The target is a uracil-DNA glycosylase from Sphingomonas, with the sequence: MYDAAALSALEWWRLAGVDMIVDEAPRNWLRPTPSVPAGSSSAPAAAPSAVPAPAAAPESLPATLDTFRQWLAGAPGLPGDASSRILPVGNPASGLMLLGDMPESDDVRAGQLFSGDLGRLFDRMLAAIGRDRASIYLAALAPGRPAGGRIDPAMLDRLTRIARHHVALAAPRRLLLLGPRPVRALLGLEMAEARGRLHEITLNGVATTAVATFDPQMLYRQPALKAGAWADLRLLLGTAR

The starting design is a 67-residue minibinder with three helices: MPFTRAEAEDIISREMTLLLPGAKEDQRRFFAGVYDEAVENAGQSEAEAREPARRARRAFYFMFDDD

The predicted pose of the binder on its target:
């Protein structure tokens, strides 16, 4: 509990001139409530987990991260043509990989995931954990945006296999999964089941620690979810510090 | 020469930006929590207090800055 710290924070606010008339600090008000409306963020059904079913038709995916990133640019049958796809960026050696869902329309125009006002939110999210875009490895589950933003089940199965291979090639120590589709693809879980704990997963013999959280678009539309996202980010930080 | 909690709190206060007097209860409660966490992670020197304080300020901006 943060009783002494709460009193120190109140004194700090008073010294800075903040009006505290209505804010007597109960002993426990300091802890952000880990209360995220579980149902509000997991409404869309995603494709089932691809866990241990044999693939009907094995896809030969590149064996190195560099060749994999080149392959994504031109891979047939994936969303977006070569001119509209957004390839993974950042530093694979950073030890932290973030996996989002798909580019938004503004992202395609800018050639960058999480652009515009959403990009400012995303950059603040990274800054909150001491990172920036240069000190993470950032990718999307789908490298381009499909028409209407929809992904059919067969495409989702393929993207799941590709993403699992990609994570194994990048070999991050920590993986942050942003939103219900990446969470389902990598963990086989709904957001409500996945959030709030660490997940040790092994992909092609490569172990990583994953955390599930809301995608930045959800946070932008529903700022009340930010308290839950912050709790998820703190959980991620606890694995490193 | 030991680095005191009061010294850490002073450094952390200077590195963090308070919201104006219009701050709402949720913002004040969150800020108190990140302030406390920064003090706990301040380390044993002025330099070691600055980095947690800057991270705490950035966490506040993530939570409450306008888009």
């Amino acid at each position: 509990m943060y009783d002494a710290a709460a009193l120190s924070a109140l004194e700090w606010w008073r010294l800075a001139g903040v009006d505290m008339i209505v804010d007597e600090a109960p002993r426990n008000w300091l802890r952000p409530t880990p209360s995220v409306p579980a149902g509000s963020s997991s409404a869309p059904a995603a494709a089932p987990s691809a866990v241990p079913a044999p693939a009907a038709a094995p896809e030969s995916l590149p064996a190195t991260l560099d060749t994999f990133r080149q392959w994504l640019a031109g891979a047939p049958g994936l969303p977006g043509d070569a001119s509209s796809r957004i390839l993974p960026v950042g530093n694979p050696a950073s030890g932290l990989m973030l996996l989002g869902d798909m580019p938004e329309s503004d992202d395609v125009r800018a050639g960058q995931l999480f652009s515009g006002d959403l990009g400012r939110l995303f950059d603040r999210m990274l800054a909150a954990i001491g990172r920036d875009r240069a000190s993470i490895y950032l990718a999307a589950l789908a490298p381009g945006r499909p028409a209407g933003g929809r992904i059919d089940p067969a495409m989702l199965d393929r993207l799941t296999r590709i993403a699992r291979h990609h994570v194994a090639l990048a070999a991050p120590r920590r993986l942050l999964l942003l939103g219900p589709r990446p969470v389902r693809a990598l963990l086989g879980l709904e957001m409500a089941e996945a959030r709030g704990r660490l997940h040790e997963i092994t992909l092609n013999g490569v172990a990583t620690t994953a955390v599930a959280t809301f995608d930045p678009q959800m946070l932008y539309r529903q700022p009340a979810l930010k308290a839950g996202a912050w709790a998820d980010l703190r959980l991620l930080l606890g694995t490193a510090r | 020469m030991p680095f005191t909690r009061a010294e850490a709190e002073d450094i952390i206060s200077r590195e963090m930006t308070l919201l104006l007097p219009g701050a709402k209860e949720d913002q004040r409660r969150f800020f108190a929590g990140v302030y406390d966490e920064a003090v706990e992670n301040a380390g044993q020197s002025e330099a070691e207090a600055r980095e947690p304080a800057r991270r705490a300020r950035r966490a506040f901006y993530f939570m409450f800055d306008d888009d």

The site is mostly helical. It combines the target's N-terminal region, around Trp13 and Met20, with two later stretches, Arg120 to Gly130 and Leu219 to Leu237. These offer nonpolar side chains such as Leu121, Met125 and Trp230 alongside the positively charged Arg124, Lys226 and Arg234.

All structures and effects on binding described here are computed, not measured. Each design makes substitutions in the binder and is compared with the baseline, the best design so far. The first baseline is the starting design, which cannot be placed reliably on the target.

R28Q, in helix 2, leaves the ranking about the same. Glutamine removes a positive charge while keeping the position polar, but neither version has a dependable pose from which to read contacts. The substitution is not kept.

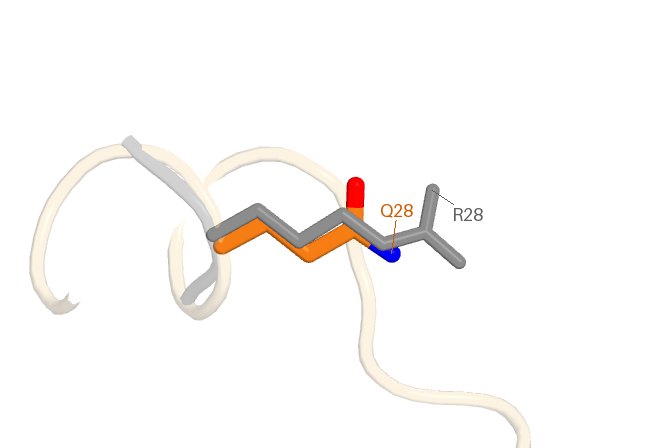
Close-up of R28Q, with the old side chain gray and the new one orange; target residues, blue in these views, are too distant to appear here. Here and below, any dashes link polar atoms that lie close in one sampled model; only those that persist from model to model count as bonds in the text.

E37L, also in helix 2, gives a poorer predicted binder. An acidic side chain becomes a hydrophobic one, and with the placement still uncertain, no contact explains the loss. Glu37 stays.

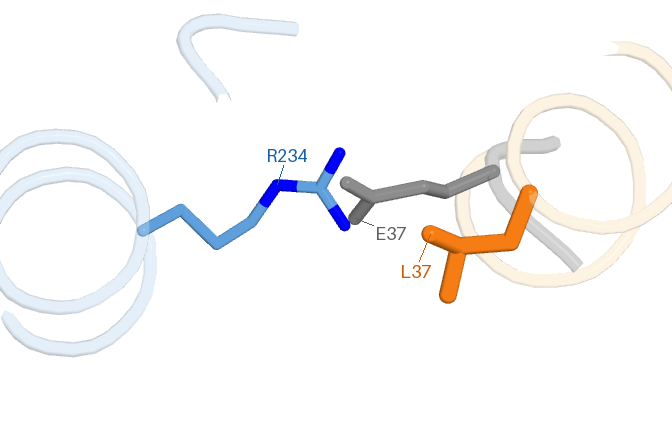
E37L, shown with the target's Arg234.

L18P+R58H changes helices 1 and 3, and the design ranks far better. The binder now has a well-defined pose, in which its His58 rests against the target's Ala127 and its Pro18 makes no consistent contact. Removing an arginine may ease repulsion from this arginine-rich site, and proline may reshape helix 1, but their effects cannot be separated. This design becomes the baseline.

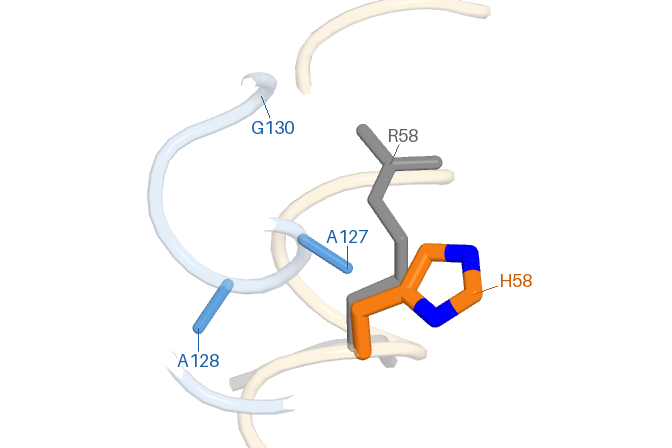
R58H beside target residues Ala127, Ala128 and Gly130.

For F31L+H58L, in helices 2 and 3, the predicted effect is about neutral. Binder position 31 moves from the target's Trp13 to Trp12, while Leu58 meets target Ala127 as histidine did. The pose shifts and helix 1 gains contacts with target Ala6, Leu7 and Trp12, yet these bring no net benefit. The baseline is unchanged.

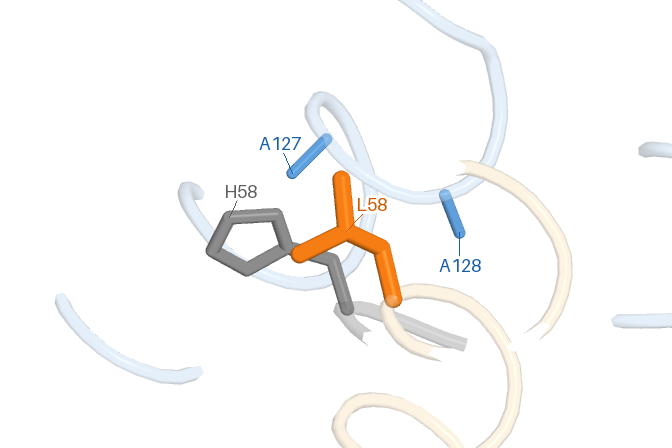
H58L with the target's Ala127 and Ala128.

R28F+F30A, both in helix 2, ranks far worse. In the baseline, binder Arg28 lies against the target's Trp12 and Trp13, and binder Phe30 against Trp230. The variant has no reliable pose. Alanine cannot replace an aromatic ring's packing surface, and a rigid phenylalanine may not fit where flexible arginine did, so either change could be responsible.

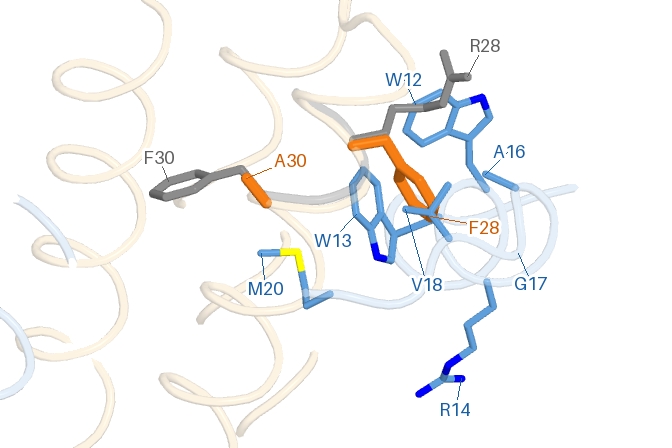
R28F+F30A, with target residues including Trp12, Trp13, Val18 and Met20.

A59G, in helix 3, has a negative predicted effect. Alanine packs against the target's Trp230, whereas glycine only grazes it and Ala128. The binder shifts, bringing its Tyr35 onto target Trp13 and its Met63 onto Trp230, but taking its Arg55 off target Gly130. The lost methyl group probably matters both for filling space and for steadying the helix.

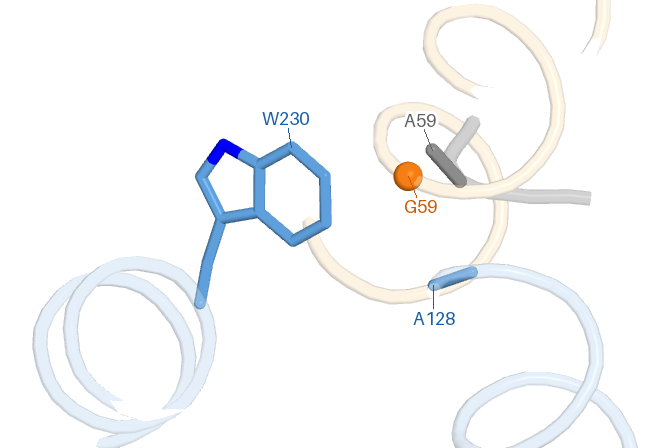
A59G near the target's Ala128 and Trp230.

F30D+N41H+H58L, spanning helices 2 and 3, is a far poorer predicted binder. It can no longer be placed with confidence. Previously, binder Phe30 met target Trp230, Asn41 brushed target Arg241, and His58 met target Ala127. Putting a carboxylate in place of a ring that packs on tryptophan is the likeliest cause, though this design does not isolate it.

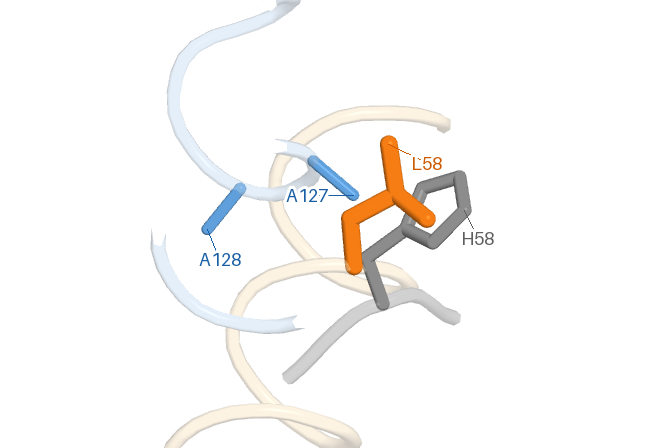
The H58L substitution, drawn with target Ala127 and Ala128.

L20D+F30D+R55Q alters all three helices, and the predicted effect is strongly negative. The baseline uses Leu20 against the target's Ala9, Trp12 and Trp13, Phe30 against its Trp230, and Arg55 against its Ile129 and Gly130. The variant finds no clear pose, plausibly because two aspartates suit those nonpolar surfaces badly. Three designs lacking Phe30 have now fallen sharply, although each carries other substitutions.

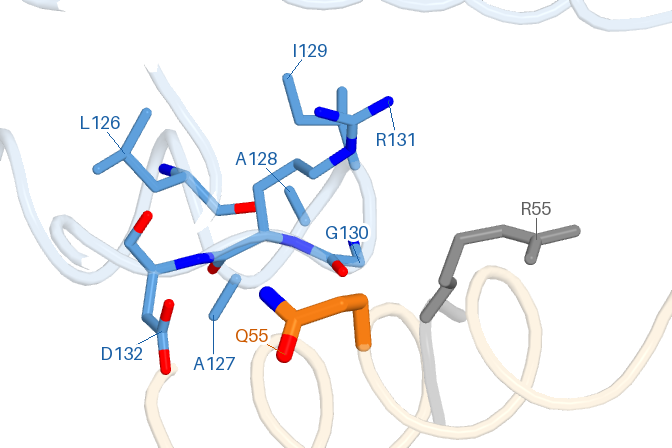
R55Q alongside the target segment from Leu126 to Asp132.

E37T, in helix 2, ranks worse. The binder's Glu37 forms a salt bridge with the target's Arg234, which the short, neutral threonine hardly reaches in the shifted pose. Leucine was also unfavorable here, so the position appears to need glutamate's charge, its reach, or both.

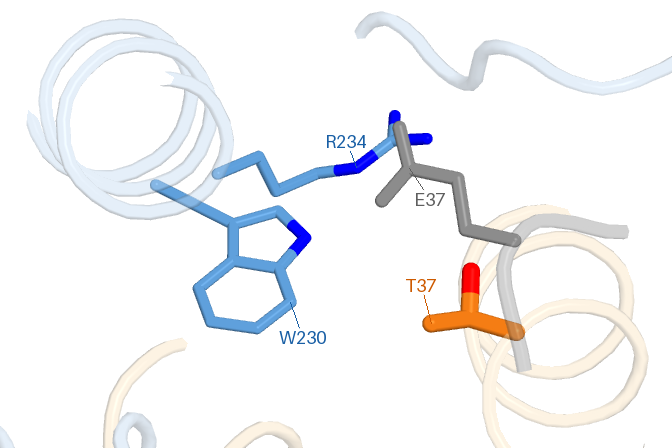
E37T with target residues Trp230 and Arg234.

R28I+E51T, in helices 2 and 3, makes a poorer predicted binder. Ile28 only skims the target's Trp12 and Trp13, where arginine packed, and Thr51 loses glutamate's marginal contact with target Gly130. As the pose moves, binder Met63 gains target Trp230 and binder Asp65 leaves target Arg124. Arginine's long chain and flat, charged tip suit tryptophan rings, which may account for part of the loss.

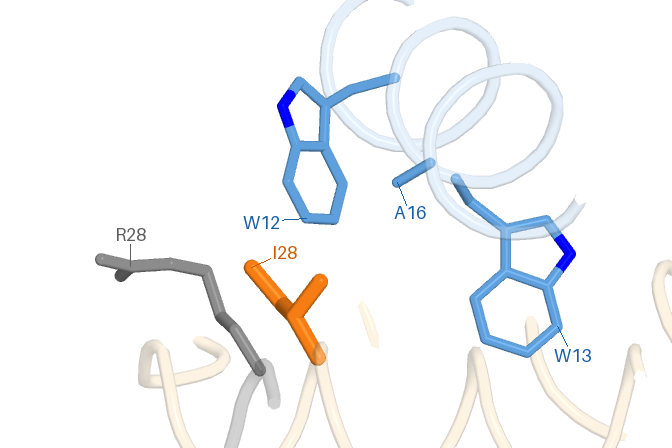
R28I next to the target's Trp12, Trp13 and Ala16.

F31L, in helix 2, ranks better. As before, leucine packs on the target's Trp12 where phenylalanine met Trp13. In the adjusted pose, binder Asp10 packs on target Ala6 and hydrogen-bonds to its backbone, and binder Met16 reaches Trp12. The smaller side chain may let helix 1 settle closer. Since F31L+H58L was neutral against the same baseline, H58L seems to have cancelled this gain. F31L joins the baseline.

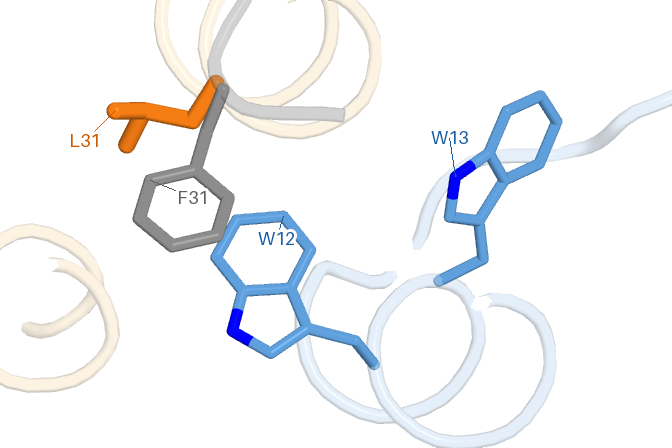
F31L with the target's Trp12 and Trp13.

F62Y, in helix 3, has a large negative predicted effect. Binder Phe62 sits among the target's Leu121, Arg124, Met125, Leu219, Lys226, Ala229 and Trp230, and its backbone hydrogen-bonds to Lys226. With tyrosine, the pose becomes uncertain. This largely nonpolar pocket probably has little room for a hydroxyl group, which is also costly to take out of water.

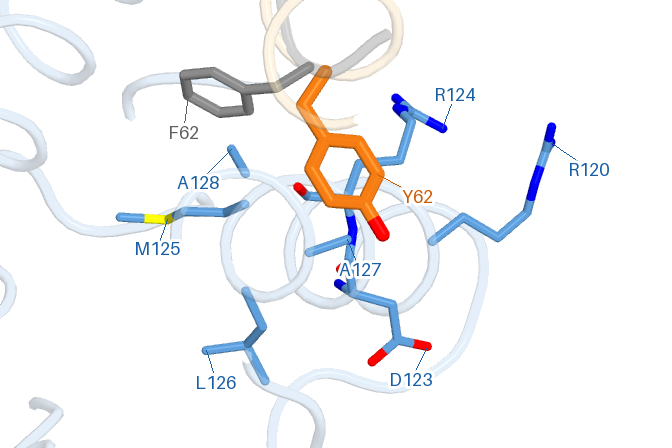
F62Y and the target helix that includes Arg120, Arg124 and Met125.

E25Q+R29I, early in helix 2, ranks about level with the baseline. Gln25 lightly touches the target's Gly17 and Val18, where glutamate had no stable partner. Ile29 keeps arginine's packing on target Val18 and adds target Trp29. Meanwhile, binder Asp67 loses its packing on target Leu121 and its salt bridge to Lys226. The gains and losses may offset each other, and neither substitution is kept.

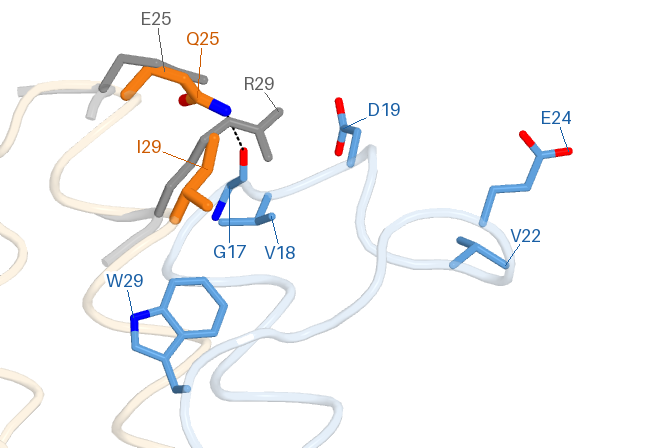
E25Q+R29I, with target residues including Gly17, Val18 and Trp29.

M16L+R29E+Y35F, across helices 1 and 2, is a better predicted binder. Leu16 gives up methionine's contact with the target's Trp12. Phe35 gives up tyrosine's hydrogen bond to the target's Leu7 backbone and its packing on Ala9 and Trp12. Position 29 leaves target Val18 and just reaches target Arg27.

The binder shifts, shedding further helix 1 contacts, while its Glu25 now packs on target Met20 and its Glu37 on target Arg234. A better seating of helix 2 may outweigh the losses, but the contacts explain this result only in part. All three substitutions enter the baseline, with none singled out.

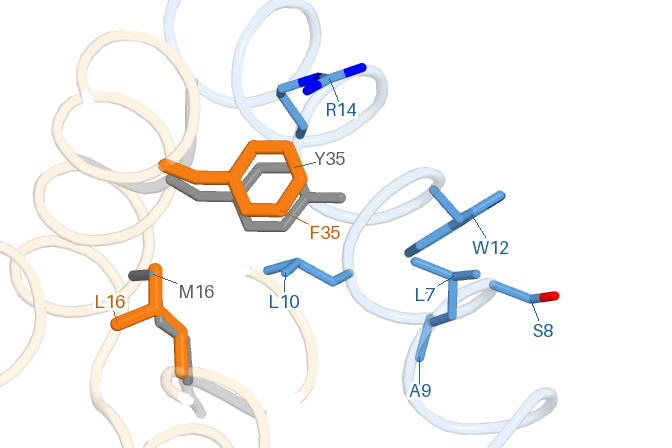
M16L and Y35F, with target residues including Leu7, Ala9 and Trp12.

S13L+V34W+H58D, one substitution in each helix, ranks far worse. Leu13 packs on the target's Trp13, where serine grazed Ala6 and Leu7. Binder positions 34 and 58 keep their target partners, Trp230 and Ala127. The pose moves, however, adding binder Met63 on Trp230 but costing Glu25, Glu37 and Arg55 their packing on target Met20, Arg234 and Leu237, respectively. The bulky tryptophan may act as a wedge, or aspartate may suit the alanine surface poorly.

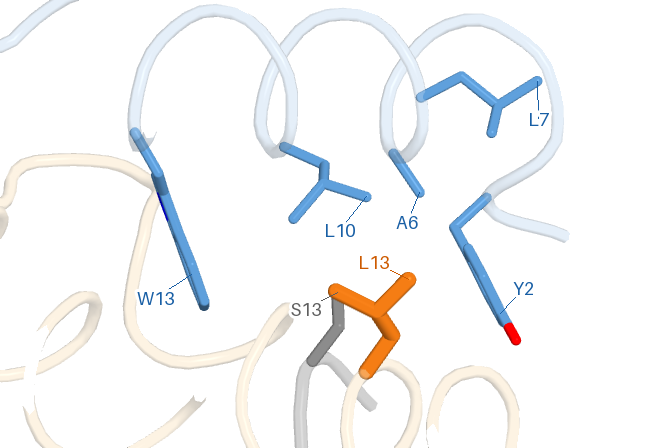
S13L among the target's Tyr2, Ala6, Leu7, Leu10 and Trp13.

F62Y, now made in helix 3 of the updated baseline, gives a poorer predicted binder. This time tyrosine occupies the pocket, keeping the backbone hydrogen bond to the target's Lys226 and adding a bond to that residue's backbone. It loses phenylalanine's packing on target Leu219 and Ala229, and the shift breaks binder Glu25's contact with target Met20 and binder Asp67's hydrogen bond to target Arg120. The extra bond apparently does not repay the poorer fit.

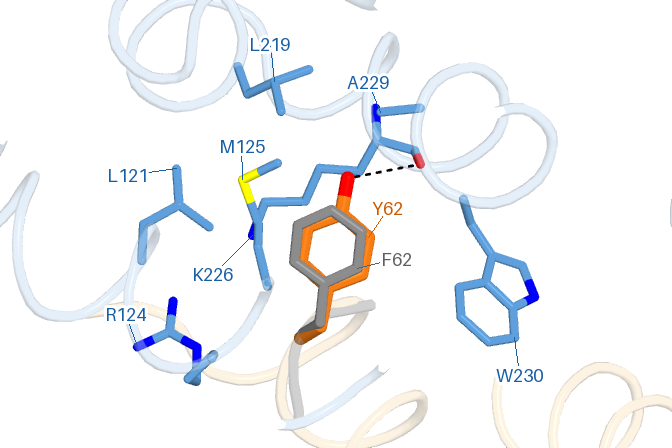
F62Y among target Leu121, Arg124, Met125, Leu219, Lys226, Ala229 and Trp230.

With L20E+D66A, in helix 1 and the C-terminal tail, the predicted effect is strongly negative. Neither leucine nor glutamate at binder position 20 holds a lasting contact here. Asp66 brushes the target's Arg124, and alanine brushes both Arg120 and Arg124. The pose shifts and binder Glu25 leaves target Met20, but that hardly explains so large a drop. Altered packing within the binder, or less negative charge near the arginines, may contribute.

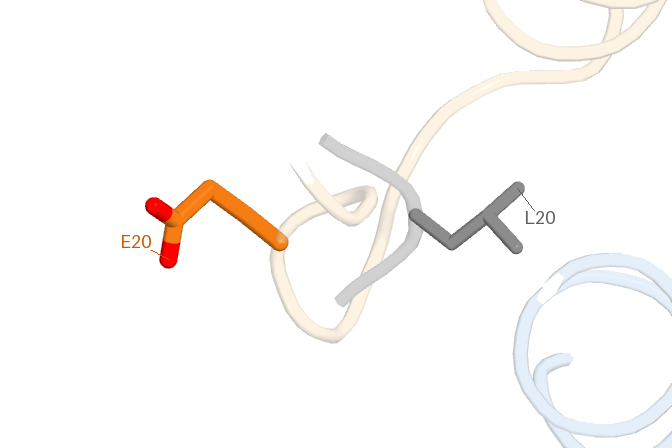
L20E, with no target residue near enough to be drawn.

K24L+A59L, in the loop before helix 2 and in helix 3, ranks far worse. Position 24 has no regular partner in either form. Leu59 retains alanine's contact with the target's Trp230 and adds target Trp29. Helix 1 regains some contacts as the binder moves, but binder Phe30 and Val34 both come off Trp230, and Glu25 comes off target Met20. Leucine probably crowds the residues around Trp230, although it is not tested alone.

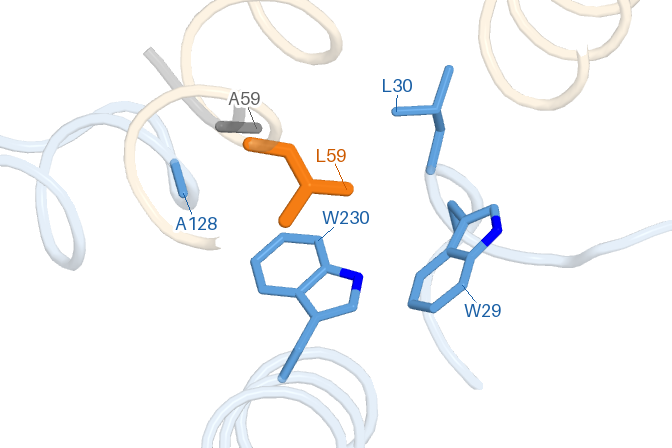
A59L with the target's Trp29, Leu30, Ala128 and Trp230.

The best design overall is M16L+L18P+R29E+F31L+Y35F+R58H, which ranks far better than the start and has a confidently predicted interface. Its sequence is: MPFTRAEAEDIISRELTPLLPGAKEDQREFLAGVFDEAVENAGQSEAEAREPARRARHAFYFMFDDD

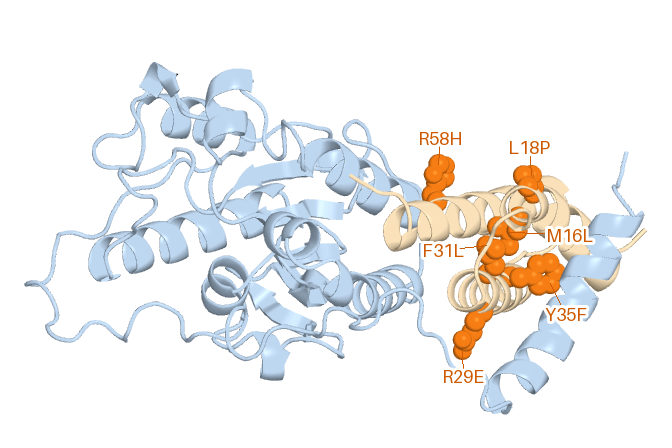
The whole final complex, with the target pale blue, the binder pale orange and the side chains that differ from the start as orange spheres.

The predictions favor a binder that packs closely around the target's Trp230. Binder position 62 is best as phenylalanine, filling the pocket that Trp230 forms with Leu121, Met125, Leu219 and their neighbors. The binder's Phe30, Val34 and Ala59 complete this nonpolar cluster. Alanine appears to be the preferred size at 59, while the case for an aromatic ring at 30 and a modest side chain at 34 rests on combined substitutions.

Around that cluster, the modelled interface pairs acids with the target's arginines: binder Glu37 with Arg234, and binder Asp67 with Arg124. The binder's Arg55 and His58 cover target Ala127 to Gly130, and leucine is favored over phenylalanine at binder position 31, apparently through its effect on the pose. L18P+R58H and M16L+R29E+Y35F are supported only as groups.

The predictions argue against tyrosine at 62, glycine at 59 and losing the glutamate at 37. With less certainty, they also disfavor small or charged residues at 30, acids at 20, and added bulk at 34 or 59. Extra contacts with the target's N-terminal helix seem to count for less than keeping the packing around its Trp230 intact.